# Minibinder design against Neptunomonas TusC

The target is TusC, a subunit of a sulfurtransferase complex from Neptunomonas. The site combines a helical face, including D22, D25, I26, T29, F33 and Y73, with the strand residues L6, I116, L118 and F120 and the nearby M1, K4 and Q35. The binder is an 89-residue minibinder that meets this surface with three helices.

Target sequence: MQQKKLLIILSRAPYGNAHSKDALDIALTAAAFEQEVALLFCEDACSILLNSQQPEKTGQKNLASICSALPMYDIETLYVEQRALKENGINASDLILPAHEVDQAAIASLIRESDIVLRF

Starting binder: NDEDKKEFIKSLAKILQRAFRKFRKAAAAGDTKGLKAIGSSLGIEFIPDEDLDEDEIIRLIERKLNRAIEAIKSLAKSNGVPIDFDFDQ

Computed backbone of the complex, before any changes:
Amino acid sequence: MQQKKLLIILSRAPYGNAHSKDALDIALTAAAFEQEVALLFCEDACSILLNSQQPEKTGQKNLASICSALPMYDIETLYVEQRALKENGINASDLILPAHEVDQAAIASLIRESDIVLRF
Amino acid sequence: NDEDKKEFIKSLAKILQRAFRKFRKAAAAGDTKGLKAIGSSLGIEFIPDEDLDEDEIIRLIERKLNRAIEAIKSLAKSNGVPIDFDFDQ
């Protein structure tokens, strides 16, 4: 399989749907087959990178566990939308993994530089 | 563009189907070394000196493959990509 630069964009909260779980499963799968994977957390999805207060009741424990595995798959390039952090009252120091804060101009550049963009 | 995305999804599905076929062949042959190699390529960490039996290794690999298959099926459906490959053999 030819190596591609894959950008996976998550925009939904970690509960009430399977979109974020599917996004993470695709990220891990693509990385296992030697694709260059980056993740961008937008809007409510930035809460996925928080340590859960109620992990067993929301299913959020599973997503946090998957996120903790990302470095083992060599997925080390994480981005978080700066506006999303501000609107959700989240400090970058509260995230369970290091992530680069990006504004809209940087997001546009990321999309332009990627070979494949998948939105969830 | 949409064509590149669809071709990527098809390529990923094909490589995953090939991995599934290798897994089934190794499991049928009782090839524990082959099973561990397949699991490691899927990101499963096998602890040295841990004495996992073959059934446990198979369950770990099967869980990883099934999650990947379900995610790819959903992604393909959302993007109008027909999947011709049999992942459920």

All structures here are computed, and each outcome comes from comparing modelled interfaces, with nothing measured. Every trial modifies the baseline, meaning the best design so far. Changes always refer to binder residues.

## 1. A68H

A68, in binder helix 3, rests against target T29. If A68H is engineered into this binder, the target is predicted to find it a far looser partner. The histidine keeps the contact and adds a hydrogen bond to T29, but binder L12 loses target M1. A bulky ring may fit poorly in space that suits a methyl group.

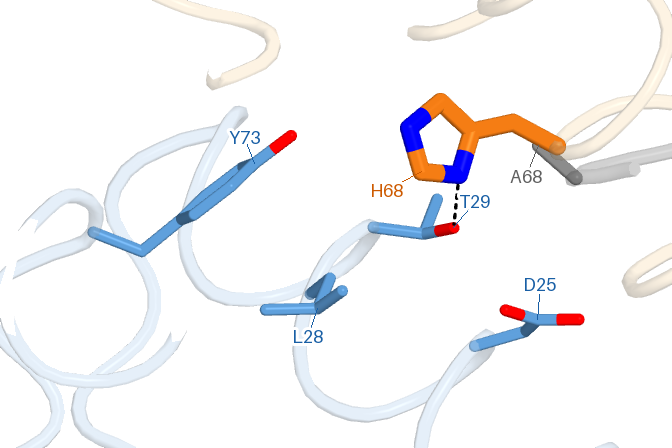
A68H near target D25, L28, T29 and Y73, with the old side chain gray, the new one orange and target residues blue. Here and below, any dashes link polar atoms that lie close in one sampled model; the description keeps to bonds found in a majority of the models.

## 2. S41Q

S41, in binder helix 2, only grazes target A32. All told, the S41Q variant is predicted to bind more strongly. Glutamine lies against target F33, probably because its longer side chain reaches a ring that serine cannot. S41Q enters the baseline.

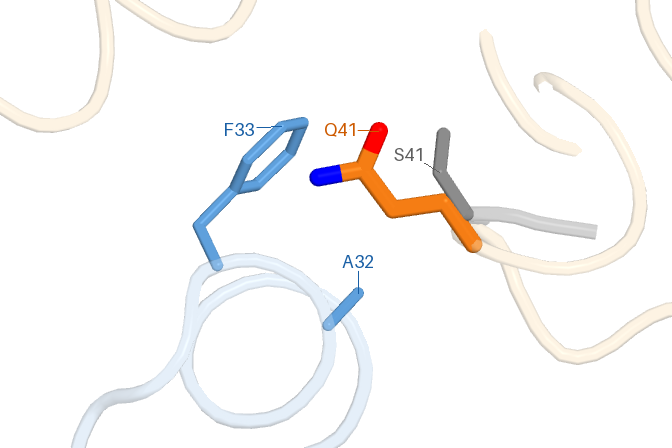
S41Q beside target A32 and F33.

## 3. Q41Y+L42I

Binder Q41 touches target F33, and the backbone of its neighbor L42 hydrogen-bonds to target Y73. Judged against the baseline, Q41Y+L42I confers greatly diminished predicted binding. Y41 still meets F33, but I42 only brushes the target, and the backbone bond passes to binder G43. Binder K64 gains contact with Y73 while A19 loses F33. Helix 2 may be seated differently, though neither change can be singled out.

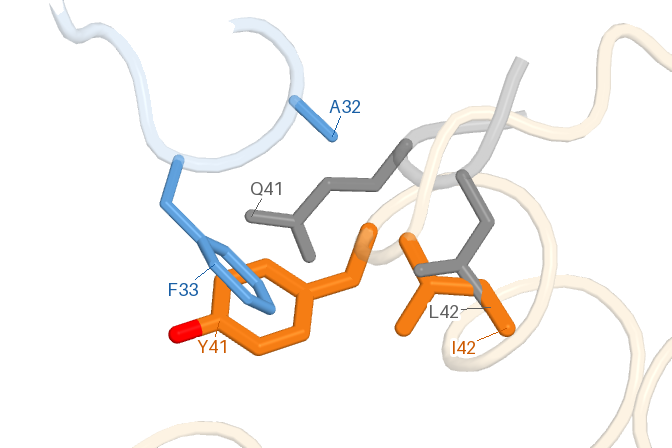
Q41Y+L42I with target A32 and F33.

## 4. L16Y+L42E

L16, in binder helix 1, lightly touches target F33, while binder L42 makes the backbone bond to Y73. The predicted outcome is a binder far looser than the baseline. The variant cannot be placed reliably, so its contacts are unknown. Crowding by tyrosine or a charge beside a nonpolar patch could each be responsible.

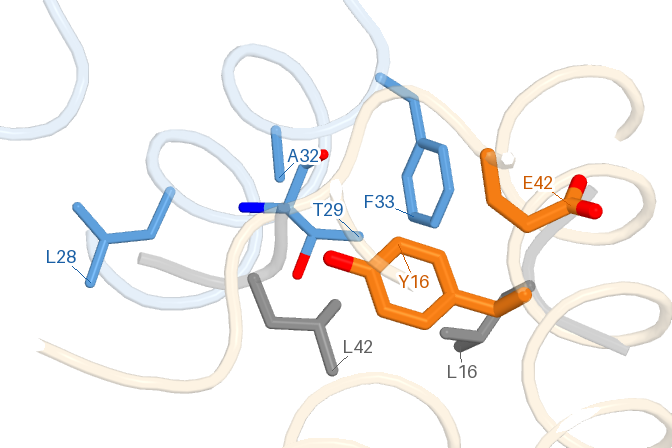
L16Y+L42E laid onto the baseline pose, near target L28, T29, A32 and F33.

## 5. A68H

This change returns, now with Q41 present and binder A68 still against target T29. With histidine installed, the target is expected to find the binder a much looser partner. H68 touches target L28, T29 and Y73 and hydrogen-bonds to the last two, while binder L12 and L16 gain contacts. However, binder K64 loses its bond to Y73. That bond was not lost in trial 1, so poor accommodation of the ring is the likelier shared cause.

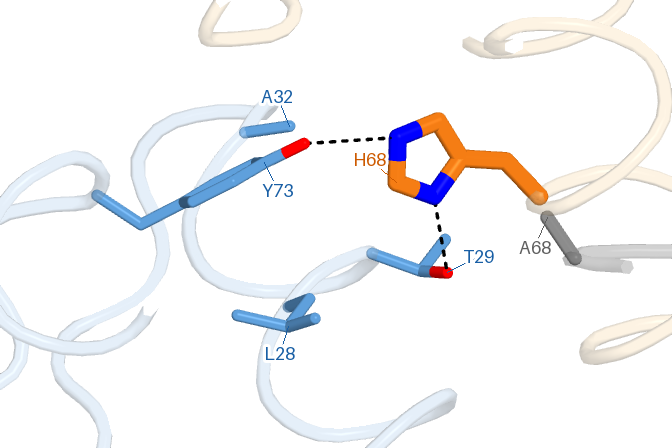
A68H among target L28, T29, A32 and Y73.

## 6. F8W

F8, in binder helix 1, nestles among target M1, K4, L6, Q35 and I116. Overall, F8W is predicted to bind about as well as the baseline. Tryptophan keeps most of these neighbors, reaches target A30 and L118, and hydrogen-bonds to Q35. The pocket apparently accepts a larger aromatic ring without rewarding it, and F8 stays.

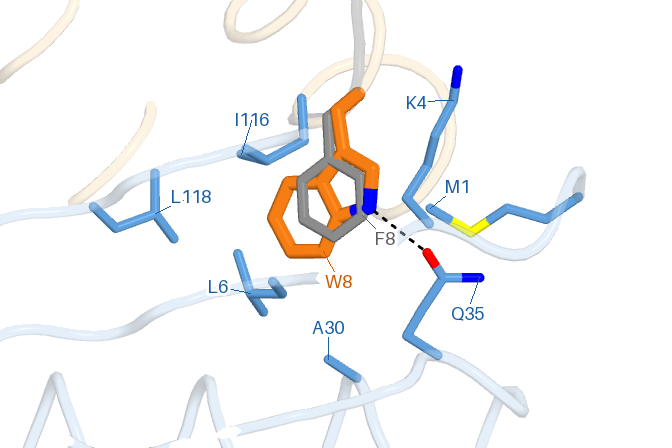
F8W among target M1, K4, L6, A30, Q35, I116 and L118.

## 7. K64G

K64, in binder helix 3, hydrogen-bonds to target Y73. Against the baseline, K64G gives sharply reduced predicted binding. Glycine makes no lasting contact, and binder Q41 also loses target F33. The missing bond probably matters, and glycine's flexibility may weaken the helix too.

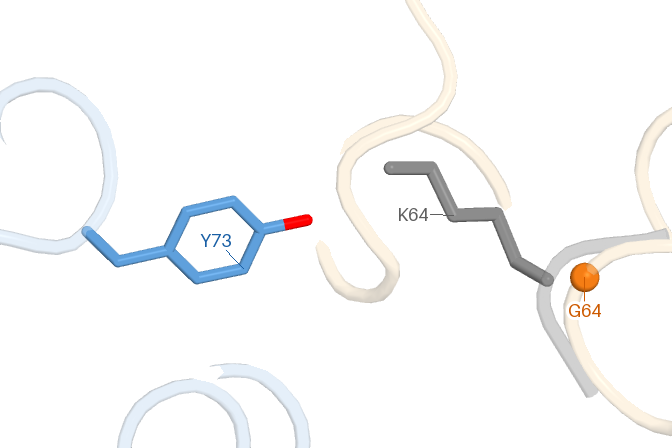
K64G beside target Y73.

## 8. F8N+L12F

Binder F8 fills the pocket by target L6 and I116, and L12, one helical turn along, touches target M1 and T29. The prediction for this pair is a binder looser than the baseline.

The pose shifts. N8 touches target I116 and V117 and bonds to the V117 backbone, while F12 meets target L6, I26, A30 and L118. Binder S11 and I15 leave M1, and K5 leaves L118. The new phenylalanine may partly replace the lost ring, at the price of moving helix 1.

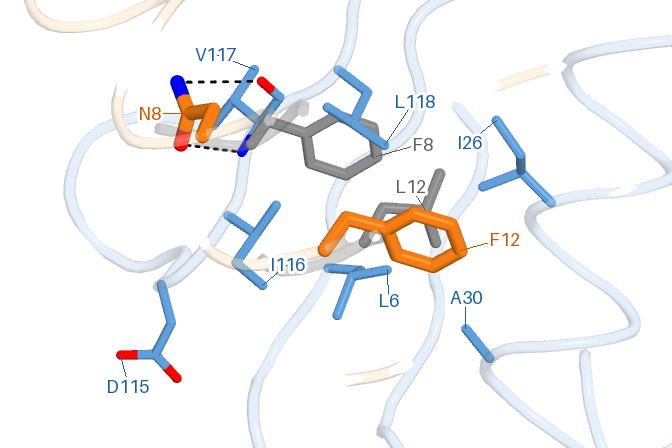
F8N+L12F with the old binder laid onto the new pose, near target L6, I26, A30, I116, V117 and L118.

## 9. F8L+A71G

Binder F8 occupies its pocket, and A71 in helix 3 sits against target I26. If both changes are made, the target is predicted to find the binder a far looser partner. No dependable pose emerges. Both changes shrink nonpolar side chains at the interface, and this trial cannot separate their effects.

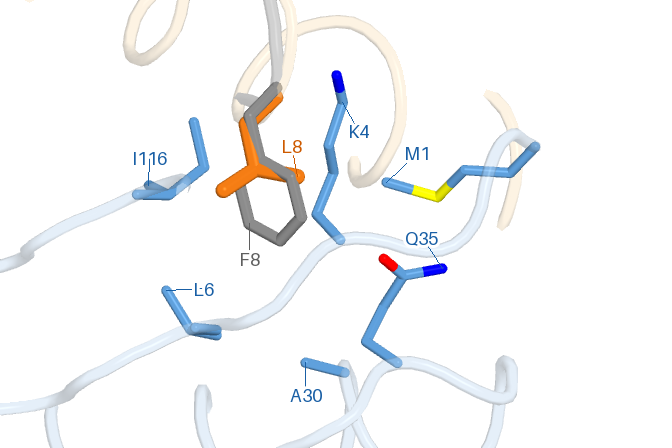
F8L from this variant laid onto the baseline pose, with target M1, K4, L6, A30, Q35 and I116.

## 10. F8L

Here only binder F8 changes, in its pocket by target M1, L6 and I116. All told, F8L is predicted to bind far more weakly. Again the placement is unreliable, so F8L could account for trial 9 by itself. Since tryptophan is tolerated and leucine is not, the pocket seems to need a broad aromatic ring rather than just any hydrophobic group.

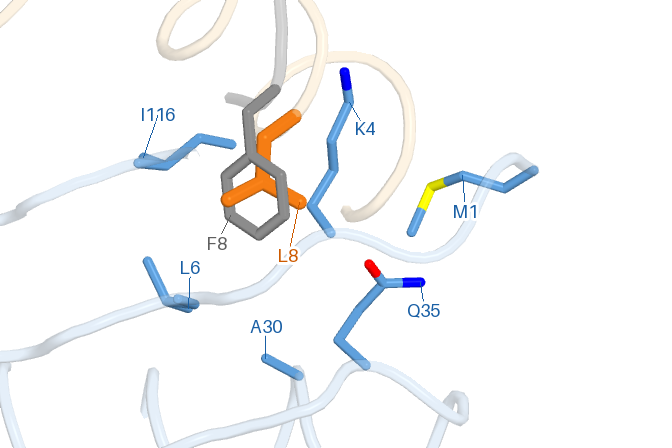
F8L with target M1, K4, L6, A30, Q35 and I116.

## 11. K5T+L16V

In binder helix 1, K5 lies against target L118 and L16 skims target F33. Judged against the baseline, K5T+L16V confers improved predicted binding. T5 only grazes target I116, V117 and L118, while V16 settles against F33. A closer fit around that ring is plausible, as is a benefit from removing a charge beside a nonpolar strand. Neither change is tested alone, and both enter the baseline.

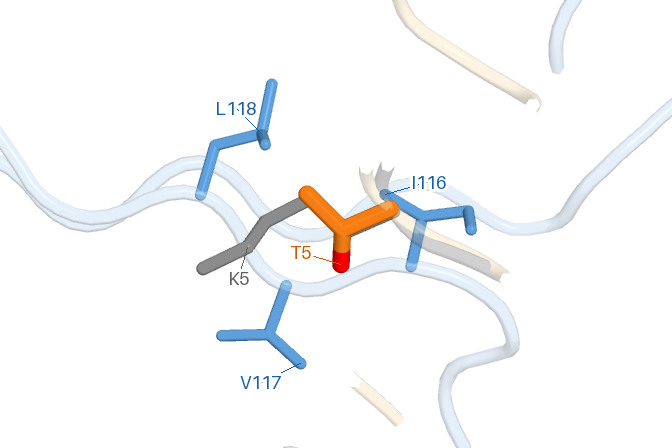
K5T beside target I116, V117 and L118.

## 12. L12A+R67K

Binder L12 touches target M1 and T29. R67, in binder helix 3, lies against target D25 and close to the like charge of target K21. The computed outcome is a binder much looser than the baseline, with no trustworthy pose. Lysine preserves the charge whereas alanine removes most of a side chain, making L12A the likelier but unproven cause.

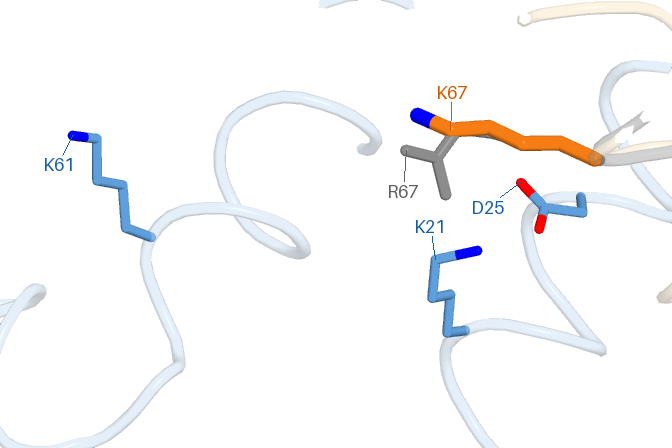
R67K near target K21, D25 and K61.

## 13. S11N

S11, in binder helix 1, touches target M1. With S11N in place, the target is expected to find the binder an essentially unchanged partner. Asparagine keeps the same contact, suggesting that either small polar residue serves here. S11 stays.

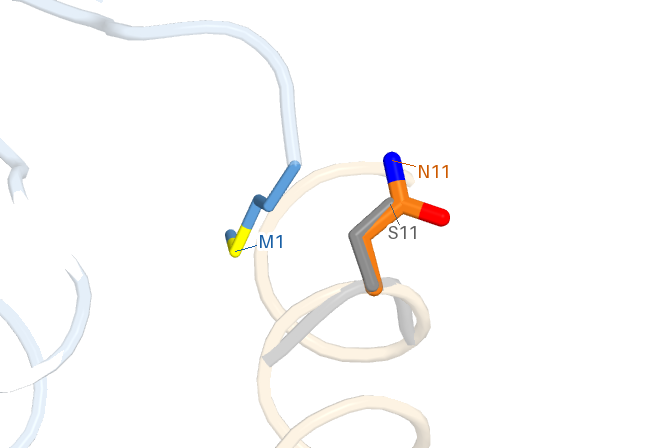
S11N beside target M1.

## 14. L12K+I72V

Binder L12 contacts target M1 and T29, while I72 in helix 3 now only brushes target I26. Taken together, the changes are predicted to make binding far weaker. The model finds no convincing placement. Burying a lysine charge would probably be costly, although the shorter valine may contribute.

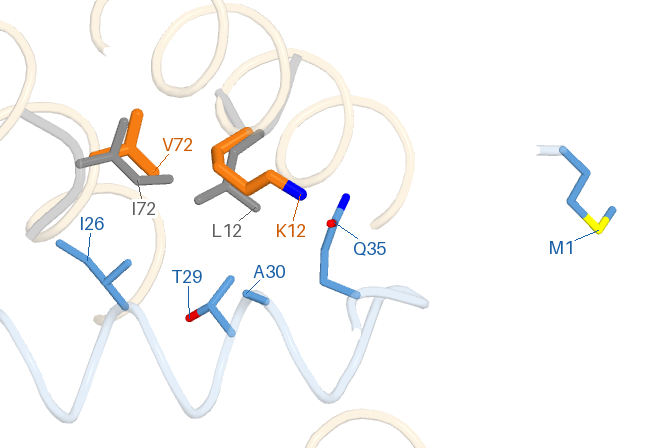
L12K+I72V near target M1, I26, T29, A30 and Q35.

## 15. L12W

This time binder L12, between target M1 and T29, changes alone. Compared with the baseline, L12W confers greatly diminished predicted binding. Tryptophan meets target I26, T29 and A30 but not M1, and binder G43 gains a backbone bond to target Y73. The contacts do not clearly explain so large a drop, but the ring may be too big for the space beside binder F8.

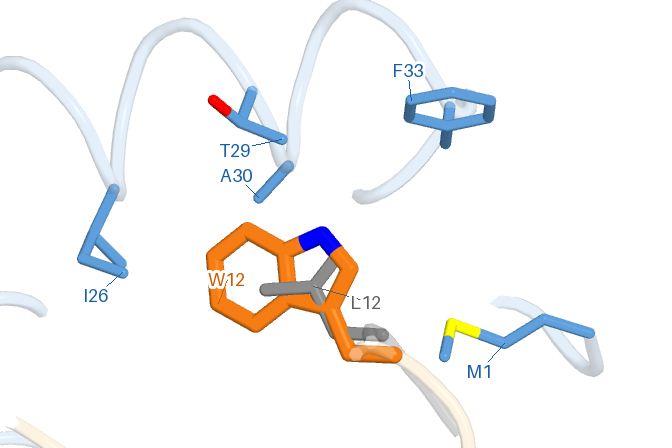
L12W among target M1, I26, T29, A30 and F33.

## 16. K64R+R67Y

Binder K64 hydrogen-bonds to target Y73, and R67 lies by target D25 and K21. The predicted outcome is a binder about on par with the baseline. R64 preserves the bond, while Y67 makes only glancing contact with K21 and D25. Losing the attraction to D25 may be offset by losing the repulsion from K21. Neither change is kept.

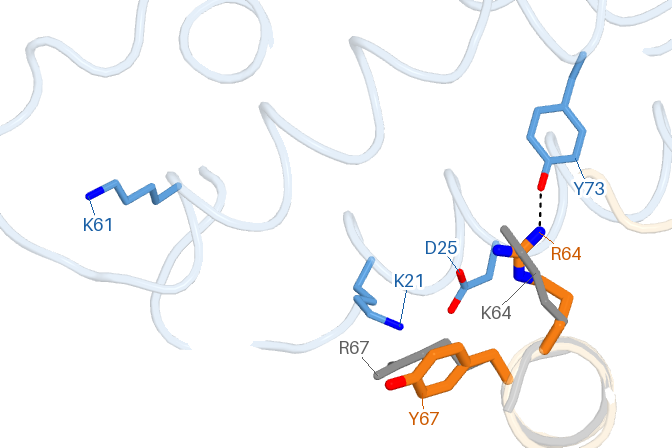
K64R+R67Y with target K21, D25, K61 and Y73.

## 17. K6E+V16I

In binder helix 1, K6 has no lasting target contact and V16 rests against target F33. If K6E+V16I is introduced, the target is predicted to find the binder a looser partner. E6 also stays clear of the target. I16 meets target T29 instead of F33, and binder L12 loses T29. Binder Q41 gains a bond to the target A32 backbone, and I72 gains contact with target I26. The larger isoleucine may disturb the local fit, but the charge reversal cannot be excluded.

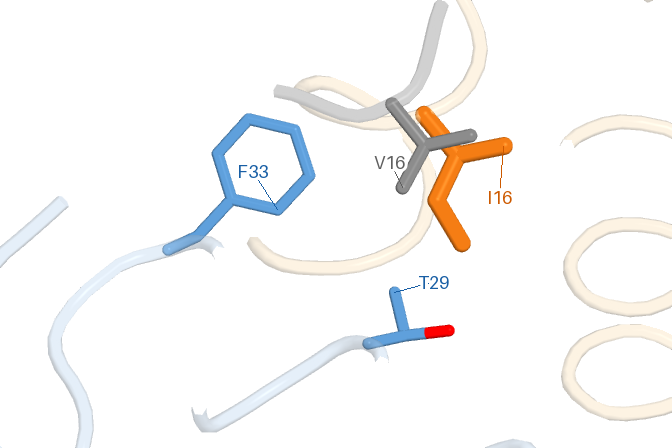
V16I beside target T29 and F33.

## 18. F8N+L12V

Binder F8 sits in the pocket by target L6 and I116, with L12 against target M1 and T29. All told, this variant is predicted to bind far more weakly.

The pose shifts, and N8 again bonds to the backbone of target V117. V12 touches only target L118. Binder S11 and I15 find other neighbors but leave M1, and I15 also loses target F33. Valine probably cannot stand in for the missing ring as F12 may have in trial 8, although the baselines differ.

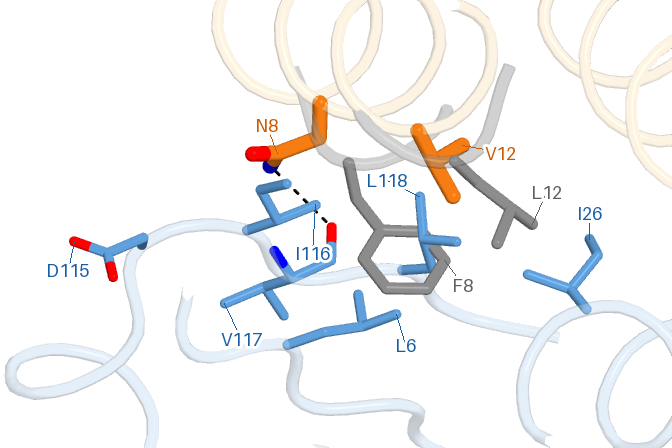
F8N+L12V with the old binder laid onto the new pose, near target L6, I26, I116, V117 and L118.

## The resulting design

The best design carries K5T+L16V+S41Q. Its interface is modelled with confidence, and it is predicted to bind far better than the starting binder.

Final binder: NDEDTKEFIKSLAKIVQRAFRKFRKAAAAGDTKGLKAIGSQLGIEFIPDEDLDEDEIIRLIERKLNRAIEAIKSLAKSNGVPIDFDFDQ

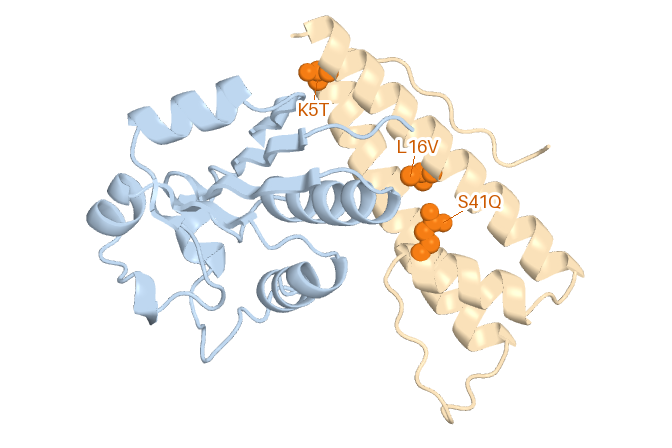
The final complex, with the target pale blue, the binder pale orange and the side chains that differ from the start as orange spheres.

## What the target wants

The predictions favor a largely nonpolar interface with closely matched side-chain sizes. Binder position 8 needs an aromatic ring, phenylalanine or tryptophan, in the pocket by target L6 and I116. Leucine is favored at binder position 12, although only tryptophan is tested there alone. Target F33 is best surrounded by binder I15, V16, A19, Q41 and L42, with V16 favored in combination with T5.

In binder helix 3, the predictions favor a small residue at 68 against target T29 and a long hydrogen-bond donor at 64, lysine or apparently arginine, for target Y73. Binder A71 and L75 cover target I26, and S74 bonds to target D22, though none of these is tested alone. Binder positions 11 and 67 appear more forgiving.

The changes to avoid are loss of the ring at 8, tryptophan at 12, histidine at 68 and glycine at 64. Charged residues at 12 or 42 are also suspect, on evidence from paired changes only. Added contacts or hydrogen bonds do not by themselves improve predicted binding, especially when existing ones are displaced.